Side-chain preferences of a minibinder against a Saccharopolyspora anti-anti-sigma factor

The target, an anti-anti-sigma factor from Saccharopolyspora or one domain of it: MPFAEFGRTEVPAPRTERSAEDLAPKAEKLSLRTTRPAPGVIVIEAAGILDMNSATQFAEAVRAHLTAATRTAVLDLSGLSFLSTDGVVVLMEAGHRALMRQANLVLVSQNRIVDRLLGILDITDRFTYASTADAAISAADATPALGEPVSRL

The starting binder, 88 residues long: PTRAERGAYRFLRLTVAVFKRWVEEVEANPDAKAKVEGVLKGLRLFEKVYKKFLEHQGFSEEEVRGFLREFRRRMRPYVERLIRIRNA

Modelled complex:
């Protein structure tokens, strides 16, 4: 099934209610925030739209922050409002880069949009997941040598 | 070209750009030989994902095979660079 057949027609409602309606433009960009909560652990939080227009921005952030010193990289995707297949390519690139650095990559999705697309592409089992970034950080401290590598590629 | 065909070529272009960058990073790495197999495994996964994407777009089996041939054709120079490193 094409992706378009899974969604509803997105037609802007002309008038509905007054809650947040005055300033509700849907022109979200990709917003990225990187933190280092523990030695060897990075967290990259992504919010908004990860698509053909923002995939390079995401890939550059991963490349800049996932270094030889990185033990675990947590990609928190729970804030994404949209993910295209272009976004999936750069997620797979992130997984490969983690493998090359012998680092664990952990996705925090809690996001039906992300989970559905990964399932459609049959790559759900190629990633390691945590329910929250805190859980991923805690697991990294408990598993010093190995996580689930992308090597199943 | 149809919308689906444009999507198929866009996916391919992005994937080629990613793979080209991986090969360049391997070539610059002092431990390049040890990294080759990991990159080749990554390429095989990209091909599987591309196939799934094409099938989901509704392309016929023949059309999917055609896109996969083009995928391999575009990747071949980079694969050959990796093989030279492995065999060096």
């Amino acid at each position: 099934m094409p992706f378009a057949e899974f969604g509803r027609t997105e037609v802007p409602a002309p008038r509905t209610e007054r809650s947040a309606e005055d300033l509700a433009p849907k022109a979200e960009k990709l917003s990225l925030r990187t933190t280092r909560p523990a030695p060897g652990v990075i967290v990259i939080e992504a919010a908004g739209i990860l698509d053909m227009n923002s995939a390079t921005q995401f890939a550059e952030a991963v490349r800049a922050h996932l270094t030889a010193a990185t033990r675990t990289a947590v990609l928190d995707l729970s804030g994404l409002s949209f993910l295209s297949t272009d976004g999936v390519v750069v997620l797979m690139e992130a997984g490969h880069r983690a493998l090359m650095r012998q680092a664990n990559l952990v996705l925090v999705s809690q996001n039906r949009i992300v989970d559905r697309l990964l399932g459609i592409l049959d790559i759900t089992d190629r990633f390691t997941y945590a329910s929250t970034a805190d859980a991923a950080i805690s697991a990294a401290d408990a598993t010093p040598a190995l996580g689930e590598p992308v090597s199943r590629l | 070209p149809t919308r689906a065909e444009r999507g198929a070529y866009r996916f391919l272009r992005l994937t080629v750009a990613v793979f080209k960058r991986w090969v360049e990073e391997v070539e610059a790495n002092p431990d390049a030989k040890a990294k080759v197999e990991g990159v080749l495994k990554g390429l095989r996964l990209f091909e599987k994902v591309y196939k799934k994407f094409l099938e989901h777009q509704g392309f016929s089996e023949e059309e999917v095979r055609g896109f996969l041939r083009e995928f391999r054709r575009r990747m071949r120079p980079y694969v050959e660079r990796l093989i030279r490193i492995r065999n060096a």

The site is mostly helical. Target residues V89, M92, M100, I120 and L121 offer nonpolar surface, alongside polar T85 and H96 and charged R63, D86, E93, R97, D122 and R126. The binder meets them with its first two helices. Every structure and outcome here is computed, and none comes from a binding experiment.

All mutations are in the binder. Each mutant is made from, and compared with, the template: the best design up to that point.

1. What does L to V at position 45 do? Prediction: The modelled interaction gets weaker. From helix 2, L45 rests against target M92, R126 and L153. Valine keeps M92 and R126 but loses L153 as the binder shifts, which suggests that it is too short to fill this spot.

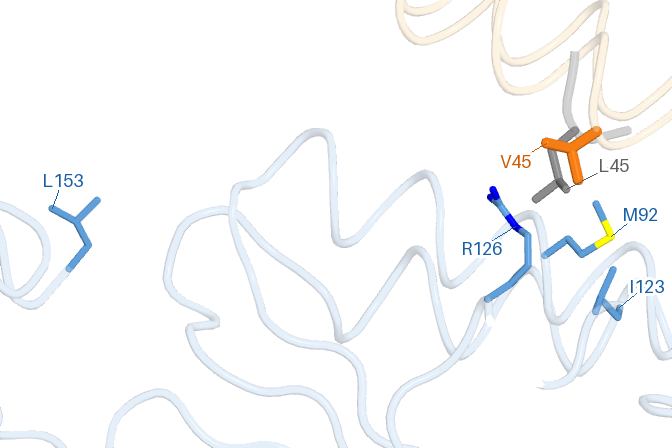
L to V at position 45, with the old side chain in gray, the new one in orange, and target M92, I123, R126 and L153 in blue. The close-ups each come from a single predicted structure, whose polar contacts are dashed; a bond that most other predictions lack is treated as absent in the text.

2. What about R to F at position 10 with E to K at position 25? Prediction: Predicted affinity is far lower. In the template, these helix 1 residues form salt bridges to target D86 and R97, respectively. Neither replacement can form the same bridge, a plausible cause, but the mutant cannot be placed reliably, so its contacts are unknown.

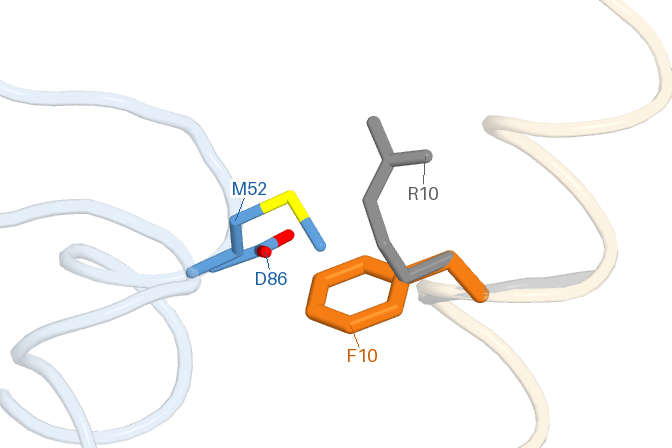
R to F at position 10, overlaid on the template's pose beside target M52 and D86.

3. How do K to D at position 41 and F to V at position 53 fare together? Prediction: They bring a predicted gain, and this mutant becomes the template. On helix 2, K41 only grazes target L153, and D41 has no lasting contact. V53 keeps target T85 and adds F3, while the repositioned binder forms a salt bridge from its K48 to target D122. The smaller side chain may let the helix settle differently, but neither mutation is tested alone.

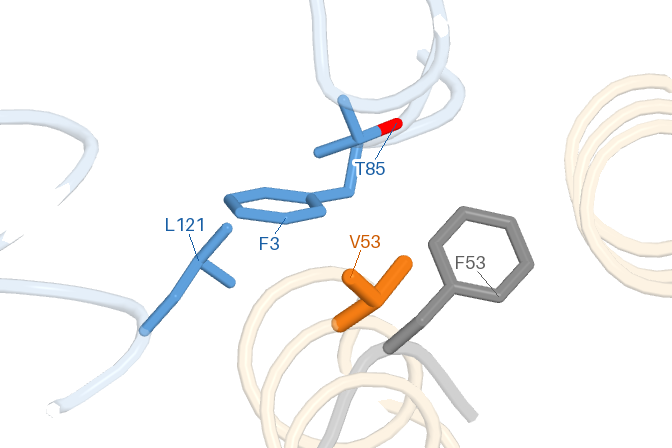
F to V at position 53, with target F3, T85 and L121.

4. What follows from R to V at position 10 plus F to I at position 46? Prediction: The pair is predicted to destabilize the complex. V10 still touches target M52 but lacks the arginine's salt bridge to D86. On helix 2, I46 retains the phenylalanine's contact with target M92 but not with V89. Either loss could contribute.

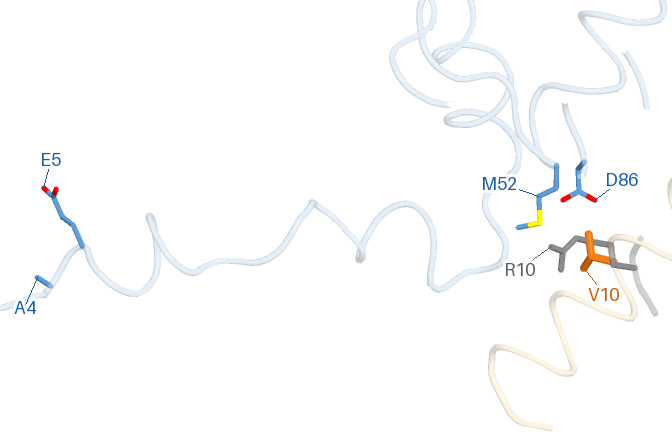
R to V at position 10, near target A4, E5, M52 and D86.

5. Does R to L at position 21 matter? Prediction: It causes a large predicted loss. R21, on helix 1, bridges to target E93 despite lying near the like charge of target R63. Leucine merely brushes R63, and the binder shifts, drawing its V53 and H56 off target F3. The salt bridge appears to be worth more than any relief from repulsion.

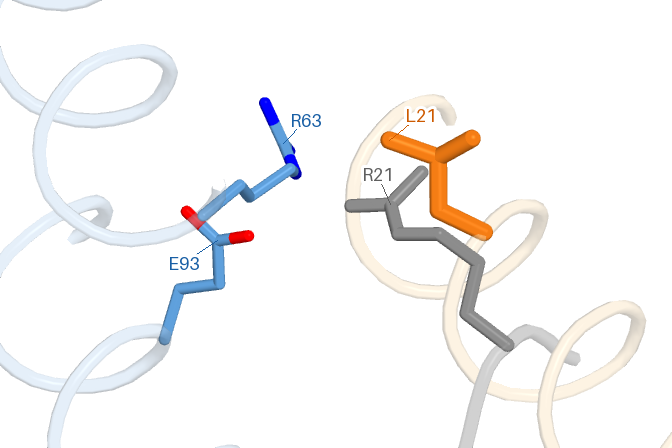
R to L at position 21, with target R63 and E93.

6. And R to I at position 21? Prediction: The modelled interaction gets much weaker. Isoleucine gives up the bridge to target E93 for a faint contact with R97, and target F3 is again released. A nonpolar side chain seems poorly matched to this charged patch, whatever its branching.

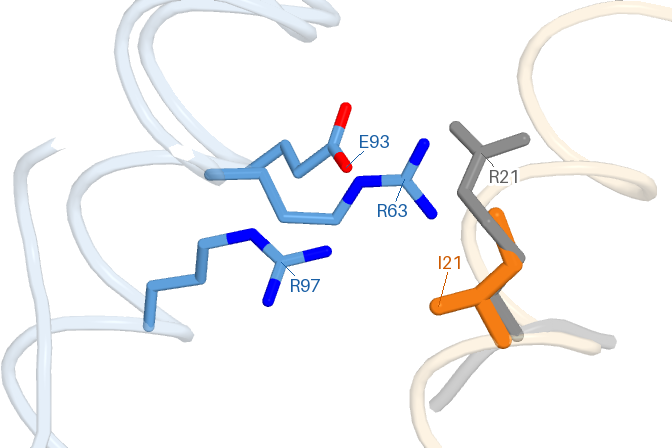
R to I at position 21, with target R63, E93 and R97.

7. What happens with L to P at position 14 and R to K at position 21? Prediction: The combination is predicted to be deleterious. L14 lies against target D86 and V89, and R21 pairs with target E93, but neither replacement holds a stable contact. Proline may distort helix 1, and lysine has less reach than arginine. New contacts in the shifted complex, including a hydrogen bond from binder E25 to target H96, apparently fail to compensate.

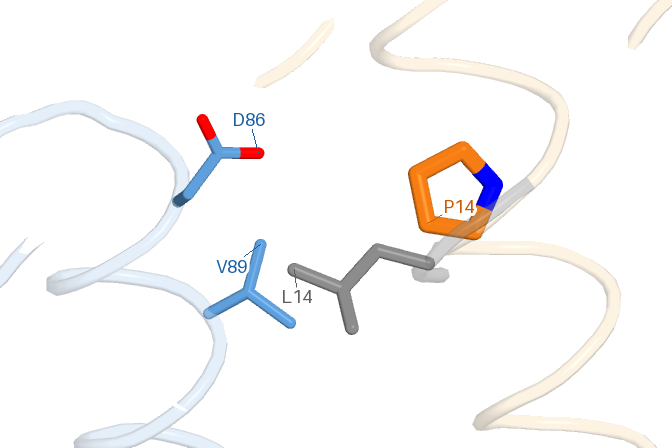
L to P at position 14, beside target D86 and V89.

8. What if R to Y at position 6 accompanies R to L at position 21? Prediction: Predicted affinity is much lower. Early in helix 1, R6 scarcely reaches target P12, and tyrosine finds no steady partner. L21 again lacks the bridge to target E93. Its large predicted loss on its own suggests that it suffices to explain this result.

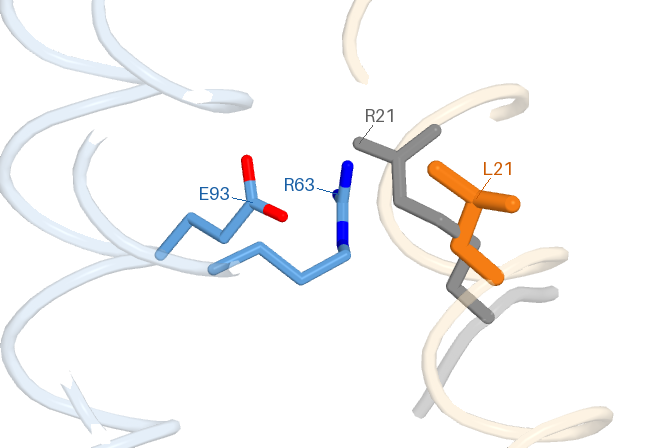
R to L at position 21 in the double mutant, with target R63 and E93.

9. How does the complex respond to V to R at position 39 and F to I at position 46? Prediction: There is a large predicted loss. In the template, V39 on helix 2 touches target H96, while F46 covers target V89 and M92. No dependable arrangement emerges for the mutant. Since mutant 4 still docks with I46, crowding by the arginine is a reasonable but unproven suspicion.

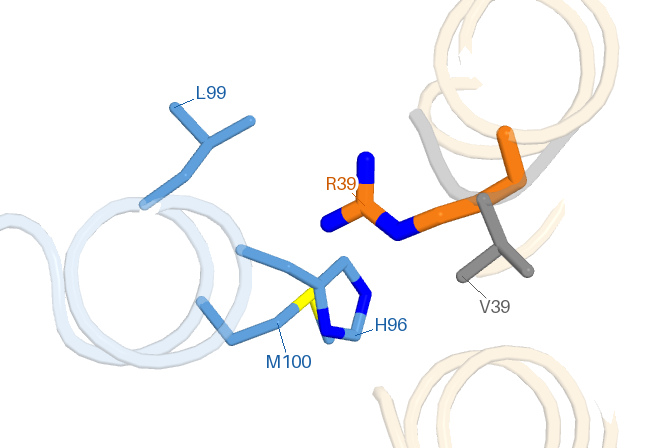
V to R at position 39, with target H96, L99 and M100.

10. What is the effect of R to D at position 21? Prediction: Predicted affinity is lower. Reversing the charge trades the salt bridge with target E93 for one with R63, and the contacts with target F3 disappear. The penalty is smaller than for leucine or isoleucine, perhaps because aspartate still finds a charged partner.

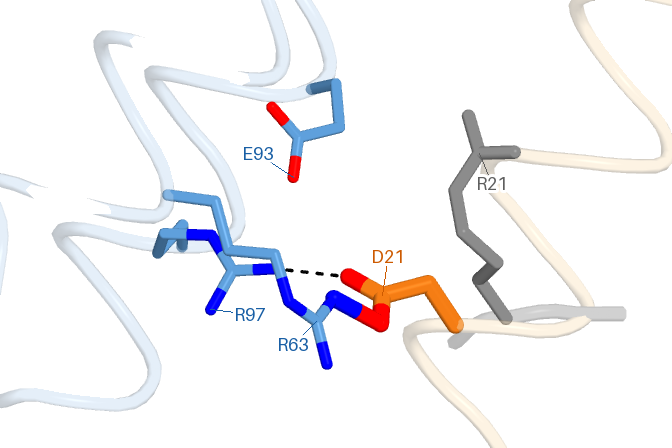
R to D at position 21, among target R63, E93 and R97.

11. What comes of E to R at position 25 with H to F at position 56? Prediction: Together they are predicted to destabilize the complex greatly. Where E25 pairs with target R97, R25 brings a like charge close to it. On helix 2, F56 touches target F3 and I120 just as histidine does. Repulsion therefore looks the likelier cause, although binder V53 also loses target F3.

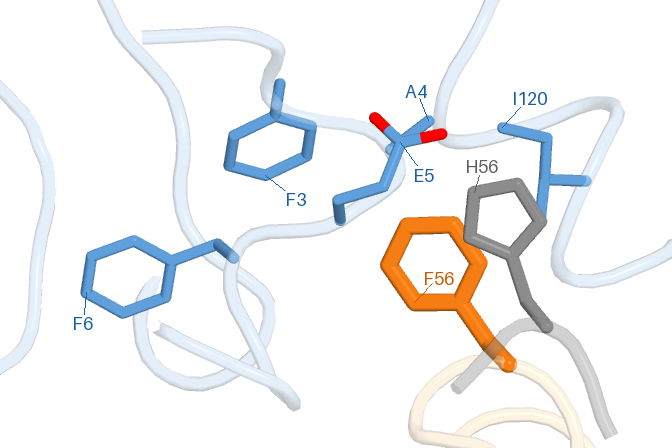
H to F at position 56, with target F3, F6 and I120.

12. How about A to V at position 4 and L to F at position 45? Prediction: The result is a predicted loss. Position 4, on helix 1, has no persistent target contact either way. F45 keeps target M92 and R126 but loses I123, which L45 reaches in this template. The salt bridge to target D122 also passes from binder K48 to K52. The ring may fit less well than leucine.

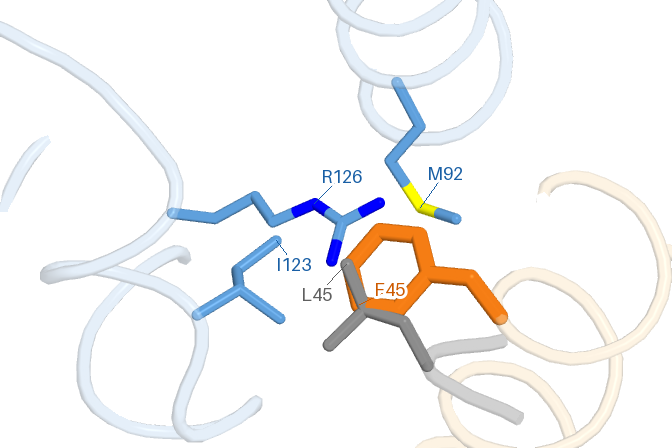
L to F at position 45, against target M92, I123 and R126.

13. What does V to T at position 39 change? Prediction: The modelled interaction gets much stronger, making this the new template. Threonine is about the size of valine and still lies against target H96, but it adds a hydrogen bond to that residue, a likely source of the gain. As the binder shifts, its W22 reaches target M92, and its V26 and N29 reach target M100. The contacts with target F3 and the bridge from binder E25 to target R97 are lost, so neither seems essential.

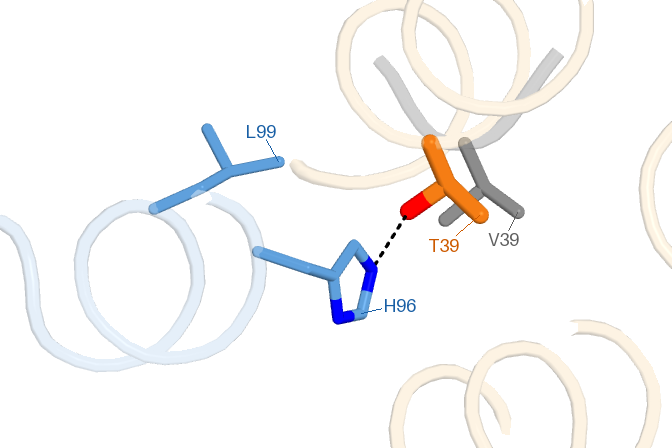
V to T at position 39, beside target H96 and L99.

14. Where do E to V at position 25 and V to F at position 49 lead? Prediction: They are predicted to be strongly deleterious. V25 settles against target M100, which E25 only skims. On helix 2, F49 keeps target L121, loses I123 and spreads over T85, V88, V89 and M92. Meanwhile, binder W22, V26 and N29 lose their newly gained contacts. Extra local packing may come at the expense of the fit elsewhere.

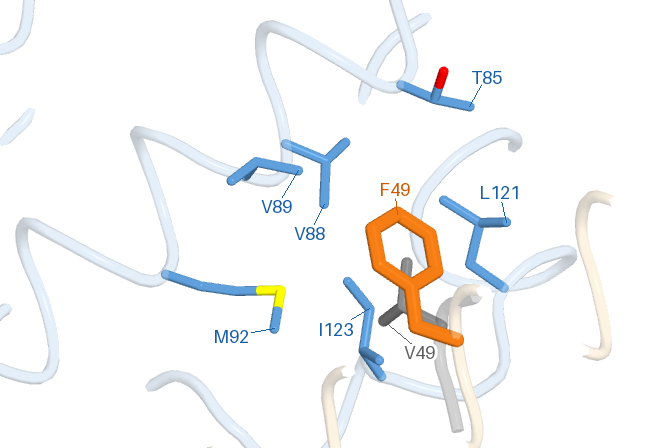
V to F at position 49, with target T85, V88, V89, M92, L121 and I123.

15. What results from R to K at position 10 plus K to Y at position 52? Prediction: The modelled interaction weakens. K10 preserves the positive charge yet loses the bridge to target D86 and most of the contact with M52. On helix 2, Y52 keeps target L121 and adds T85 and I120, while binder L14 comes off target V89. The missing bridge may matter, but the two effects cannot be separated.

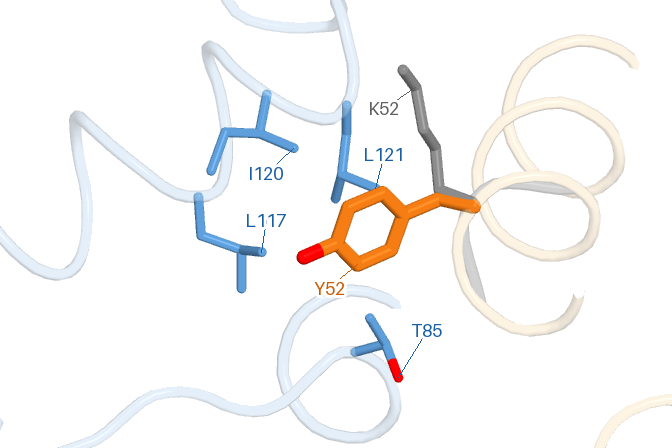
K to Y at position 52, with the template overlaid on the new pose near target T85, L117, I120 and L121.

16. What does H to F at position 56 do alone? Prediction: It is predicted to be roughly neutral, and the template keeps histidine. The side chain exchanges target I120 for F3. Although the template has changed since mutant 11, this supports attributing that predicted loss to binder R25.

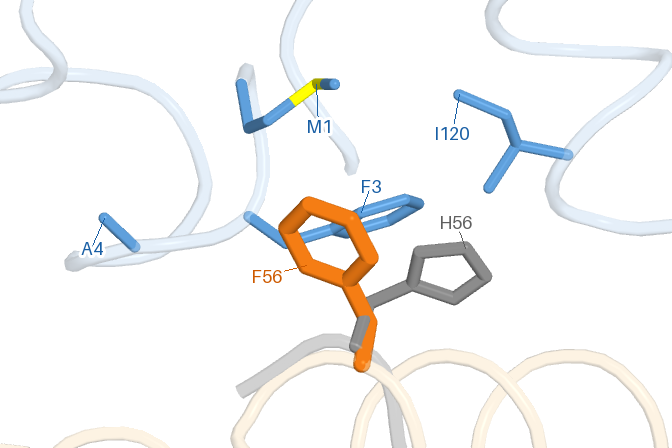
H to F at position 56, near target M1, F3, A4 and I120.

17. What happens with T to L at position 15 and E to D at position 25? Prediction: Predicted affinity is higher, and both mutations enter the template. On helix 1, L15 sits against target V89, which threonine hardly reaches. D25 replaces glancing contacts at target H96 and M100 with a salt bridge to R63. Binder K35 also gains a hydrogen bond to the backbone of target L99. Nonpolar packing and charge pairing could each contribute.

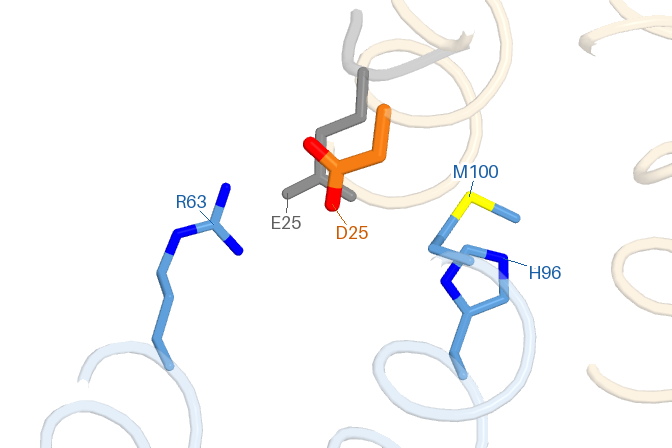
E to D at position 25, with target R63, H96 and M100.

18. How does K to R at position 52 fare? Prediction: Predicted affinity is about the same, so lysine stays. Arginine keeps the contact with target L121 and adds a salt bridge to D122. The contacts do not explain why this brings no clear benefit.

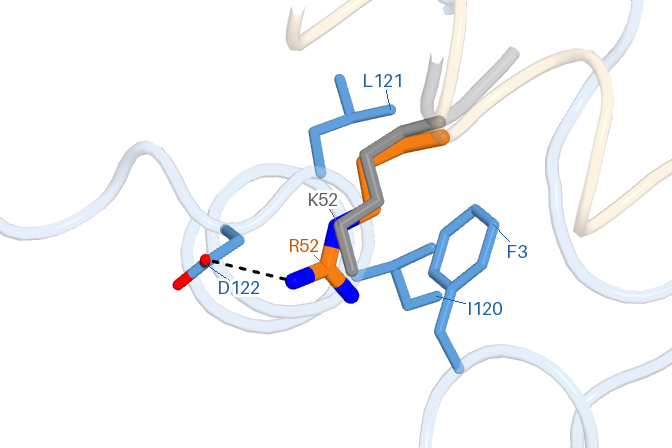
K to R at position 52, with target F3, I120, L121 and D122.

The best design overall is mutant 17: PTRAERGAYRFLRLLVAVFKRWVEDVEANPDAKAKVEGTLDGLRLFEKVYKKVLEHQGFSEEEVRGFLREFRRRMRPYVERLIRIRNA

It differs from the start in carrying L15, D25, T39, D41 and V53. Its predicted affinity is far higher, and its interface is modelled with confidence.

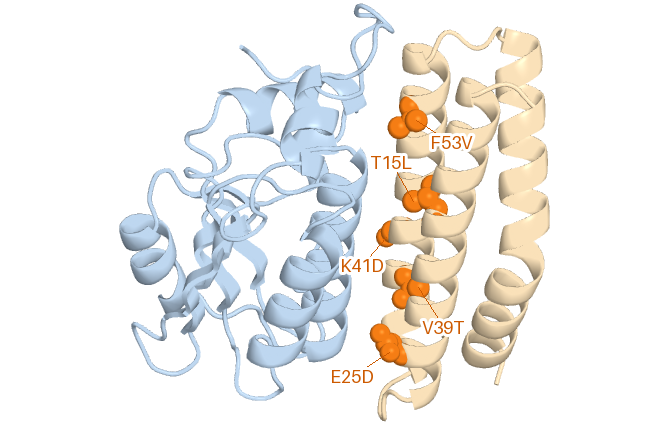
The whole final complex, with the target in pale blue, the binder in pale orange and the side chains that differ from the start as orange spheres.

What does this target want from a binder? The predictions favor a nonpolar core, with binder F11, L14, L15, W22 and F46 covering target V89 and M92. Along helix 2, they favor the moderately sized L45, V49 and V53, which together meet target M92, L121, I123 and T85. The clearest single preference is for threonine at position 39, small and able to hydrogen bond to target H96.

Around that core, they favor matched charges: arginine at position 10 for target D86, arginine at 21 for target E93, aspartate at 25 for target R63, and lysine at 48 for target D122. Positions 52 and 56 tolerate arginine and phenylalanine, respectively.

The predictions argue against leucine, isoleucine or aspartate at 21 and against shortening L45 to valine. With less certainty, because these mutations come in pairs, they also disfavor replacing R10 or F46, proline at 14, a positive charge at 25, arginine at 39, and bulky aromatic rings at 45 or 49.